# Shaping a minibinder for a nucleotidyltransferase domain

The target is a nucleotidyltransferase domain-containing protein from Bacillota, and the sequence here may represent just one domain of it. The site is a helical stretch with a loop residue at either end.

Target sequence: MPSQRIRQDIEQIVQAYTDLLRKELDLQSVYIFGSYVNGNATEDSDIDVAVVANDFSGDSIEDTMRLMKIRREVDIRIEPHPFQSEDFQDDYPFVKEILENGSEVFSQPVR

Starting design, a 90-residue minibinder: MEQKIRNLFRTALNHARERLYKDMAEYLARNFLKYGREIIGKAPHPEEIKVILEKGAAAANLFVAGRISQDELLRKLESLFREFEEVAGQ

Here is the predicted structure of the unmutated complex.
């Protein structure tokens, strides 16, 4: 079940971000993770967002910079983490944590 | 390692030629310093390359502080990238 501890305003912020991401990316899924999911968030906490897409460049710094440009239209507290879809697998501990404990905001049906 | 540094410079230059926001510059500065720590022992001239990366971080931080313009940052990064390529090509 998704966590009920995520504040409604945080969910709305990430949904707005997702709407913009869908316009620029072949977006597969979006997750909220980190302090807002774990109950440790303060008003100054980053909003950790995993962004899974099929058309990232594969250079993590360039892909992150692209996502940071988009977050400026929404909320600069968003801390984006890009993943190519093939790399978003539970055999990587960071991804496993997101899959097990994160909150899914968006998921594209598999074709 | 040298290809990762080349890619970092290309990313920084591409964004500085277009529109670079201060939070993006902070991210670049952190990565310049990260790669400066990682280069030790992995290249023919690791100390010279480390200094170049530290200068890149310093330039980005001056831009964040409002001490230089985006155009000034771009020119500094172009100069630092040329220095990197000269050192790495030895």
């Amino acid at each position: 079940m998704p966590s009920q501890r995520i504040r409604q305003d945080i969910e709305q912020i990430v949904q707005a971000y997702t709407d913009l991401l869908r316009k620029e990316l072949d977006l597969q899924s979006v997750y909220i993770f980190g302090s807002y999911v774990n109950g440790n968030a303060t008003e100054d906490s980053d909003i950790d967002v995993a962004v899974v897409a099929n058309d990232f460049s594969g250079d993590s710094i360039e892909d992150t910079m692209r996502l940071m440009k988009i977050r400026r239209e929404v909320d600069i507290r968003i801390e984006p983490h890009p993943f190519q879809s093939e790399d978003f697998q539970d055999d990587y501990p960071f991804v496993k944590e997101i899959l097990e404990n994160g909150s899914e905001v968006f998921s594209q049906p598999v074709r | 390692m040298e290809q990762k540094i080349r890619n970092l410079f290309r990313t920084a230059l591409n964004h500085a030629r277009e529109r670079l926001y201060k939070d993006m510059a902070e991210y670049l500065a952190r990565n310049f310093l990260k790669y400066g720590r990682e280069i030790i022992g992995k290249a023919p001239h690791p100390e010279e390359i480390k200094v170049i990366l530290e200068k890149g971080a310093a330039a980005a931080n001056l831009f964040v502080a409002g001490r230089i313009s985006q155009d000034e940052l771009l020119r500094k990064l172009e100069s630092l990238f040329r220095e990197f390529e000269e050192v790495a090509g030895q």

Along the site, the target presents nonpolar Ile61, Met65 and Met68, acidic Glu62, and a basic group that includes Lys69, Arg71 and Arg72. Each trial makes one swap in the current lead, the best binder design so far, and is judged against it. All structures and outcomes here are computed predictions, not laboratory measurements.

## The face of binder helix 2

Trial 1 is Asp23Lys. The binder's Asp23 rests against target Met68 and forms salt bridges with target Arg71 and Arg72. Up, down or flat: where does predicted binding go?

Result: Down. The variant has no reliable modelled pose, and the starting design stays. Lysine probably both forfeits the salt bridges and repels the two arginines.

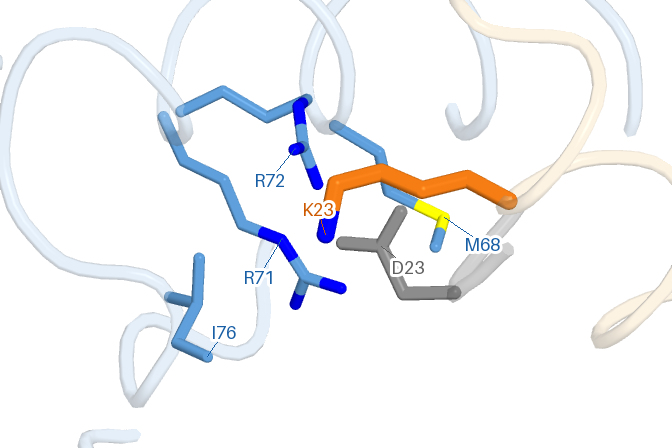
Asp23Lys laid onto the earlier design's pose, with the old side chain in gray, the new one in orange, and target Met68, Arg71, Arg72 and Ile76 in blue. These views use one predicted model apiece and draw its polar contacts as dashes; the text goes by what most predictions agree on, which may be fewer bonds.

Trial 2, Met24Tyr, changes the next binder residue, which lies against target Met65, Met68 and Lys69. What is your verdict: a help, a hindrance or neither?

Result: A hindrance to predicted binding. The binder can no longer be placed with confidence. A rigid ring may not fit where a flexible methionine can bend between three neighbours.

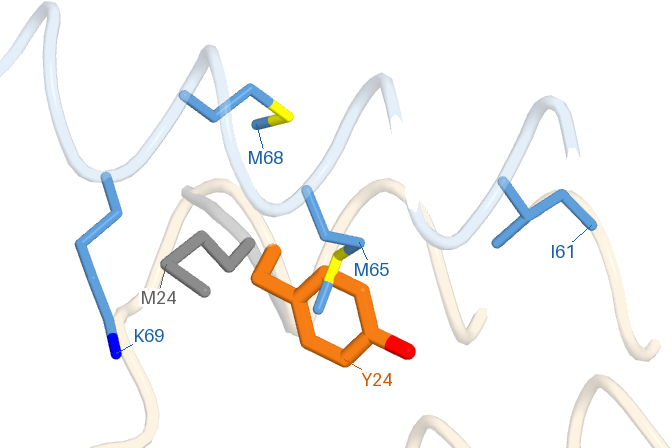
Met24Tyr overlaid on the earlier pose, beside target Ile61, Met65, Met68 and Lys69.

Trial 3, Tyr27Phe, removes the hydroxyl from a binder ring that touches target Ile61, Thr64, Met65 and Met68. Does the variant gain or lose affinity?

Result: It gains predicted affinity and becomes the current lead. Phe27 touches the same four residues. This largely nonpolar patch likely suits the ring but offers a hydroxyl little in return for giving up water.

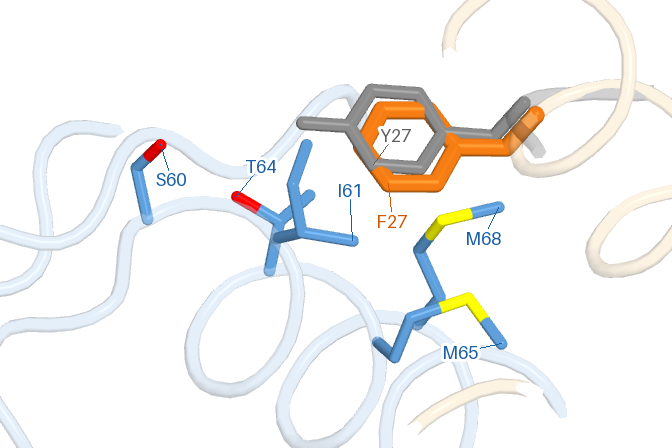
Tyr27Phe among target Ser60, Ile61, Thr64, Met65 and Met68.

## The loop between binder helices 1 and 2

Trial 4 is Leu20Phe, at a binder loop residue that only grazes target Met65. With a larger side chain here, is binding up, down or flat?

Result: Down, in the prediction. Phe20 does settle against Met65, and binder His15 gains a hydrogen bond to target Glu62. These added contacts do not explain the decline.

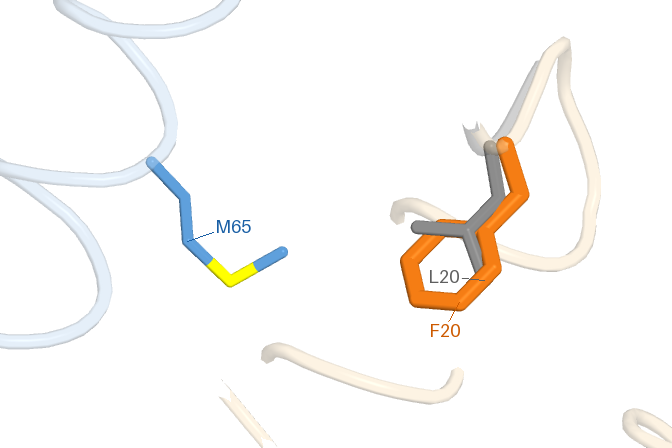
Leu20Phe next to target Met65.

Trial 5, Tyr21Arg, replaces the binder tyrosine that leans on target Arg72. Would you call that a help, a hindrance or neither?

Result: A major hindrance to predicted binding, with no dependable pose. An aromatic ring can lie along an arginine side chain, whereas a second arginine plausibly brings repulsion to this already basic region.

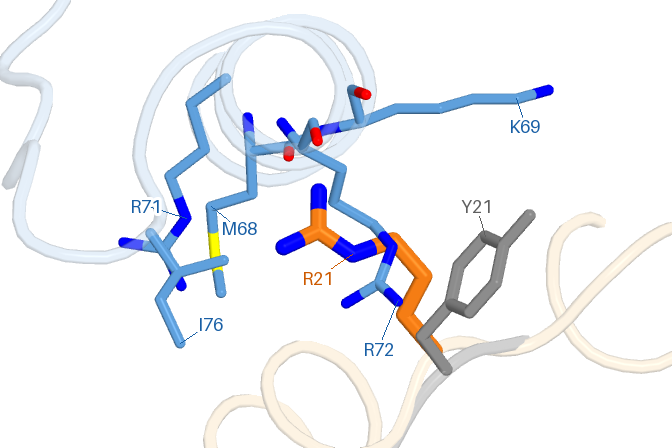
Tyr21Arg superimposed on the earlier pose, near target Met68, Lys69, Arg71, Arg72 and Ile76.

## Along binder helix 2

Trial 6 is Asn31Asp. Binder Asn31 sits against target Ile61, and the swap keeps its shape while adding a negative charge. Is affinity gained or lost?

Result: Much predicted affinity is lost, and the binder's placement becomes uncertain. A charge beside nonpolar Ile61 is probably far harder to accommodate than a neutral amide.

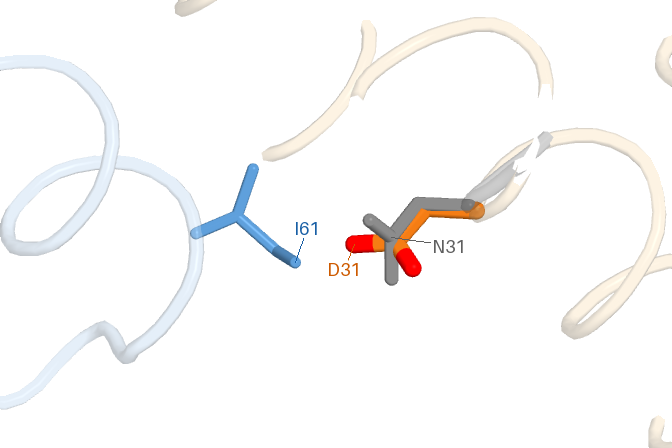
Asn31Asp laid onto the earlier pose, beside target Ile61.

Trial 7, Met24Ser, shortens a binder side chain that touches target Met65 and Met68 in the current lead. Does binding go up, go down or stay flat?

Result: Predicted binding goes down. Ser24 makes a hydrogen bond to target Arg72 but leaves both methionines behind. Taken with the tyrosine variant, this suggests that the position needs nonpolar reach in a flexible form.

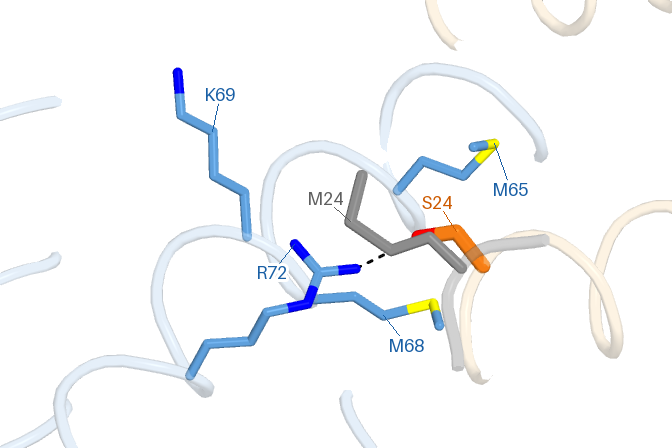
Met24Ser with target Met65, Met68, Lys69 and Arg72.

Trial 8 is Asp23Gln. In the current lead, binder Asp23 touches target Met68 and forms a salt bridge with Arg71. Does a longer, neutral amide help, hinder or do neither?

Result: It greatly hinders predicted binding, and no convincing pose emerges. Glutamine can form hydrogen bonds, but these apparently cannot stand in for a charge pair.

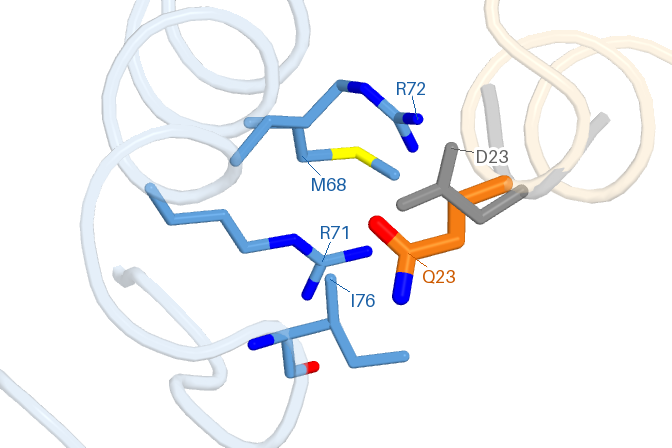
Asp23Gln overlaid on the earlier pose, near target Met68, Arg71, Arg72 and Ile76.

Trial 9, Asp23Ser, puts a small polar group in place of that same aspartate, the partner of target Met68 and Arg71. Does this variant gain or lose affinity?

Result: It loses predicted affinity heavily, again without a trustworthy pose. Since a shorter and a longer neutral residue both fare badly, the missing charge is the likely common cause.

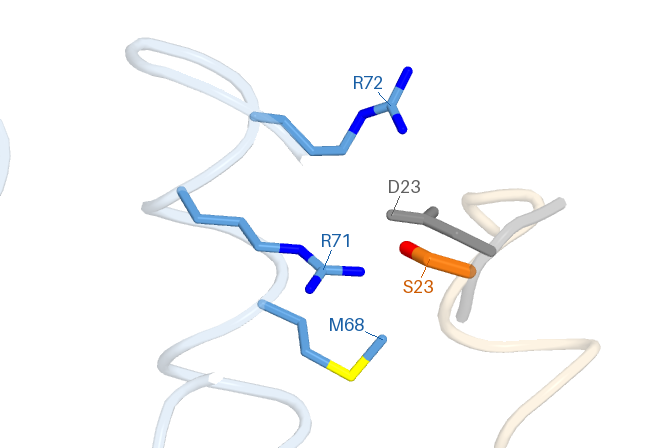
Asp23Ser set on the earlier pose, with target Met68, Arg71 and Arg72.

Trial 10, Leu28Ile, moves the branch point of a binder side chain that rests on target Met65. Up, down or flat for binding?

Result: Down, as computed. Ile28 still meets Met65, and binder His15 picks up a hydrogen bond to target Glu62, so the contacts give no clear reason. Branching next to the backbone may suit the helix less well.

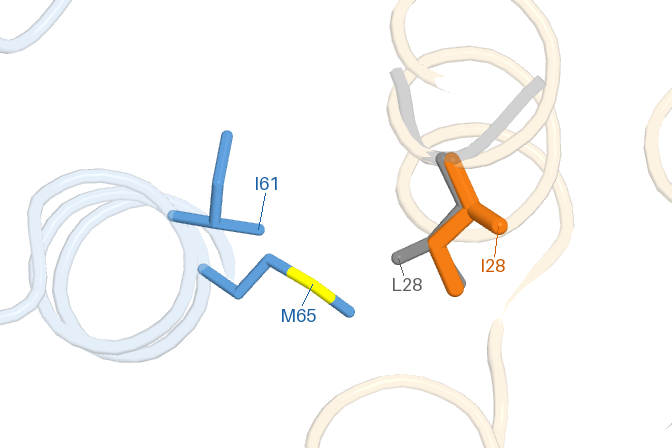
Leu28Ile beside target Met65.

Trial 11 is Lys22Pro, at the start of binder helix 2, where the lysine makes no lasting contact with the target. What is your verdict: help, hindrance or neither?

Result: A help to predicted binding, so the current lead now carries Pro22 and Phe27. Proline makes no lasting contact either, which points to an indirect effect. It is often comfortable in a helix's first turn and may steady the backbone between binder Tyr21 and Asp23. Removing a positive charge near the target's basic residues could also contribute.

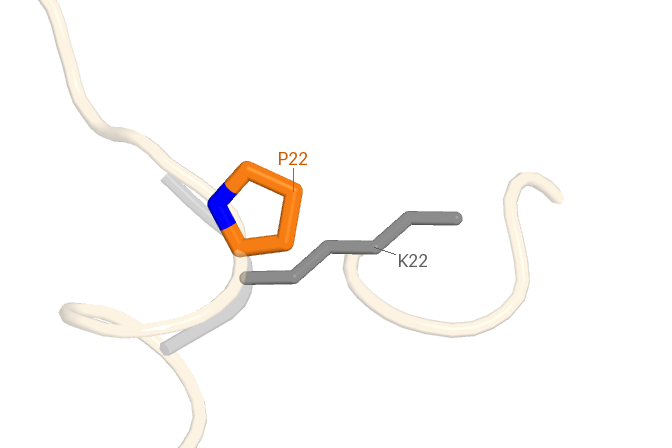
Lys22Pro, with no target residue close enough to be drawn.

Trial 12, Leu28Met, exchanges the binder leucine on target Met65 for a longer, unbranched chain. Would you expect a gain or a loss of affinity?

Result: A large predicted loss. Met28 still touches Met65, but binder Thr11 loses its own contact with that residue. With isoleucine also falling short, leucine's particular shape seems to matter beyond its nonpolar character.

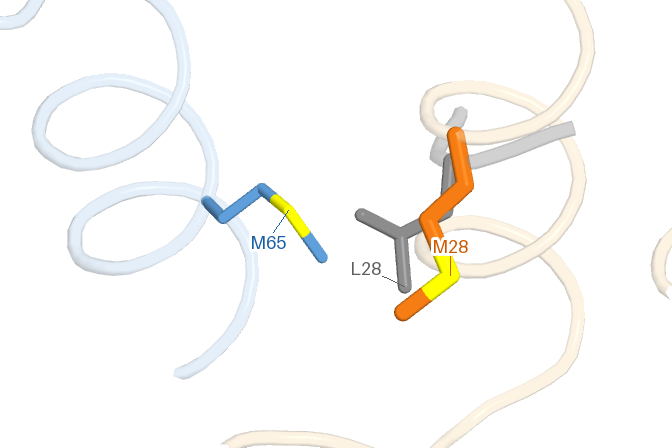
Leu28Met next to target Met65.

Trial 13 is Asp23Trp. In the current lead, binder Asp23 forms salt bridges with both Arg71 and Arg72 of the target. With a broad aromatic ring there, is binding up, down or flat?

Result: Predicted binding is sharply down, and the pose is unreliable. Tryptophan can stack against arginine, but here it removes the negative charge and may also crowd the site.

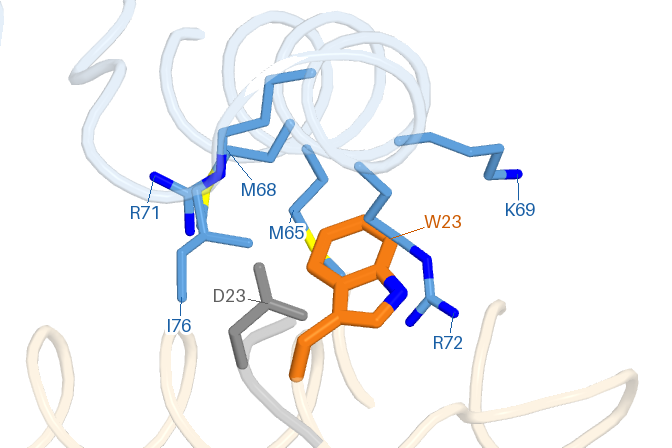
Asp23Trp with target Met65, Met68, Lys69, Arg71, Arg72 and Ile76.

Trial 14, Asp23Glu, lengthens the binder's acidic partner for target Arg71 and Arg72 by one carbon. Is that a help, a hindrance or neither?

Result: A hindrance to predicted binding, though less so than tryptophan. Glu23 keeps the Arg72 salt bridge and touches target Ile76, but loses Arg71. Charge appears to preserve the pose, while aspartate's shorter reach seems better placed to engage both arginines.

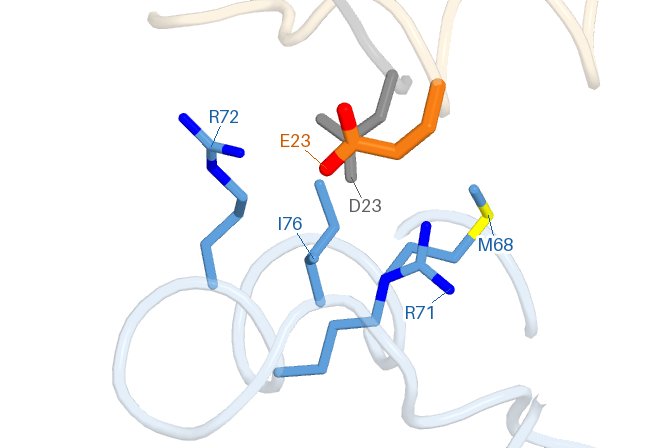
Asp23Glu among target Met68, Arg71, Arg72 and Ile76.

## Binder helix 1 and the adjoining loop

Trial 15, Leu8Tyr, enlarges a residue in binder helix 1 that only brushes target Ile61 in the current lead. Does the variant gain or lose affinity?

Result: It loses a great deal of predicted affinity. Tyr8 makes fuller contact with Ile61, and binder His15 gains a hydrogen bond to target Glu62, but binder Thr11 comes away from target Met65. The bulky ring may shift how helix 1 sits.

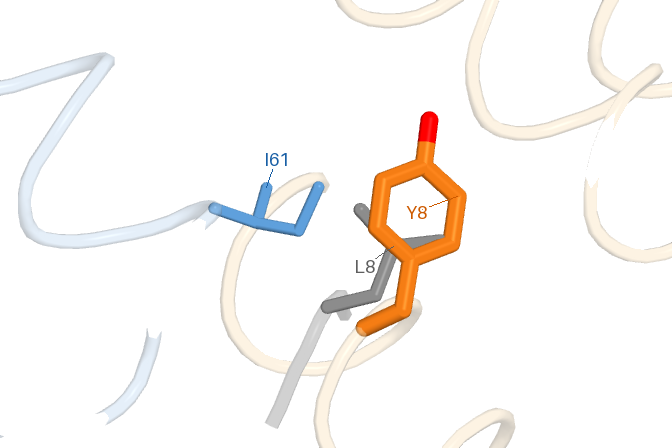
Leu8Tyr beside target Ile61.

Trial 16, Leu8Lys, puts a positive charge in place of the same leucine at the edge of target Ile61. Up, down or flat?

Result: Far down for predicted binding, with no well-defined pose. Lysine is probably a poor match for these nonpolar surroundings. Both swaps here suggest that leucine matters more than its light contact implies, perhaps by supporting the binder's own fold.

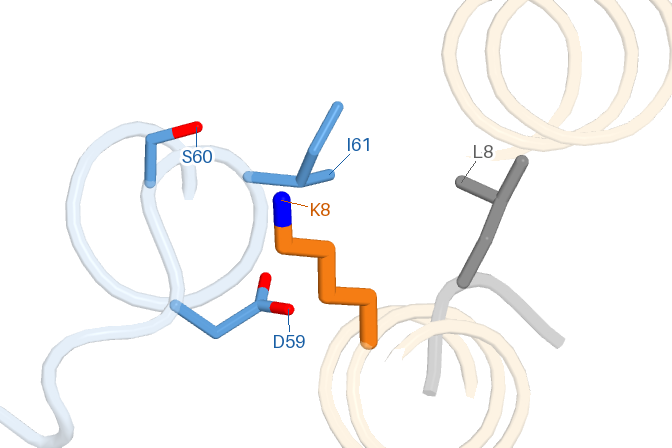
Leu8Lys superimposed on the earlier pose, near target Asp59, Ser60 and Ile61.

Trial 17, Tyr21Gln, trades the binder loop's ring, which lies on target Arg72, for a neutral amide. Does it help, hinder or make no difference?

Result: It strongly hinders predicted binding. Gln21 still touches Arg72, but binder Asp23 loses its salt bridge to that arginine, and binder Thr11 loses target Met65. Since neutral glutamine and charged arginine both do badly, the ring itself likely matters, perhaps by holding Arg72 in position.

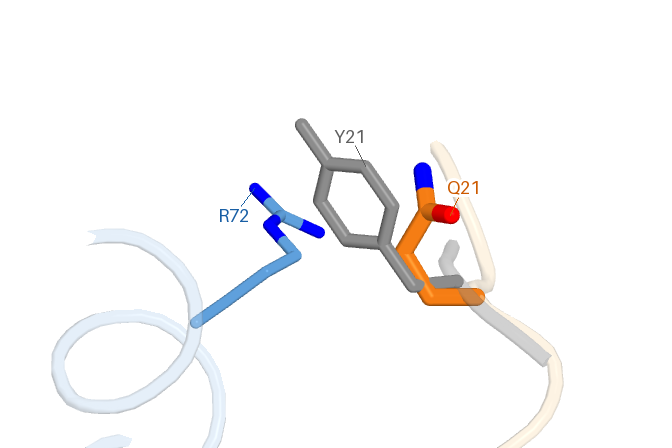
Tyr21Gln next to target Arg72.

Trial 18, His15Tyr, places a longer aromatic side chain where a histidine in binder helix 1 rests on target Met65. Is affinity gained or lost?

Result: Predicted affinity is gained, and this variant becomes the current lead. Tyr15 keeps the Met65 contact and adds a hydrogen bond to the backbone of target Arg66. That added reach seems to outweigh two losses: binder Thr11's contact with target Glu62, and binder Glu18's salt bridge with target Lys69.

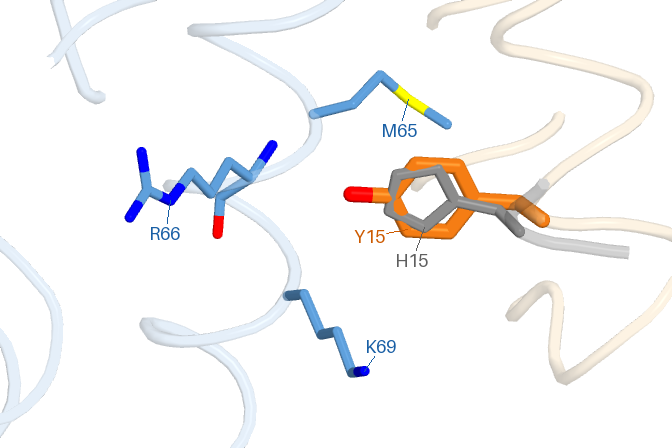
His15Tyr with target Met65, Arg66 and Lys69.

## The whole interface

The best design of the series combines His15Tyr, Lys22Pro and Tyr27Phe. In the predictions it ranks far above the starting design, and its interface is modelled with confidence.

Final sequence: MEQKIRNLFRTALNYARERLYPDMAEFLARNFLKYGREIIGKAPHPEEIKVILEKGAAAANLFVAGRISQDELLRKLESLFREFEEVAGQ

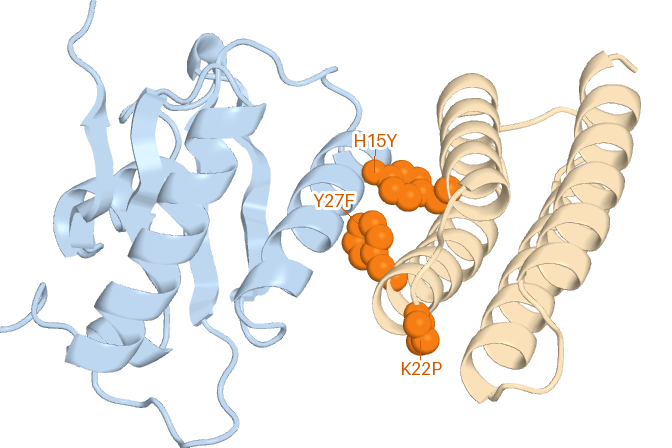
The whole final complex, with the target in pale blue, the binder in pale orange, and the side chains that differ from the start as orange spheres.

What, then, does this target want from a binder? Over target Ile61, Thr64, Met65 and Met68, the predictions favor closely fitted nonpolar side chains. Binder Phe27 spans the patch, supported by a flexible Met24 and by leucines at 8 and 28. Binder Thr11, Tyr35 and a neutral Asn31 complete the packing, while Tyr15 both covers target Met65 and reaches the target backbone.

At target Arg71 and Arg72, the predictions favor a short acid, binder Asp23, over every replacement tried, with the aromatic Tyr21 alongside Arg72. Between those two binder residues, proline is preferred to lysine even without a steady target contact.

The predictions argue against a positive charge at binder positions 8, 21 or 23, an acid at 31, larger rings at 8, 20 or 24, and a small polar residue at 24. Even conservative swaps at 23 and 28 cost predicted affinity. Several variants add a contact and still rank lower, so a new contact is best judged by how the rest of the interface fits around it.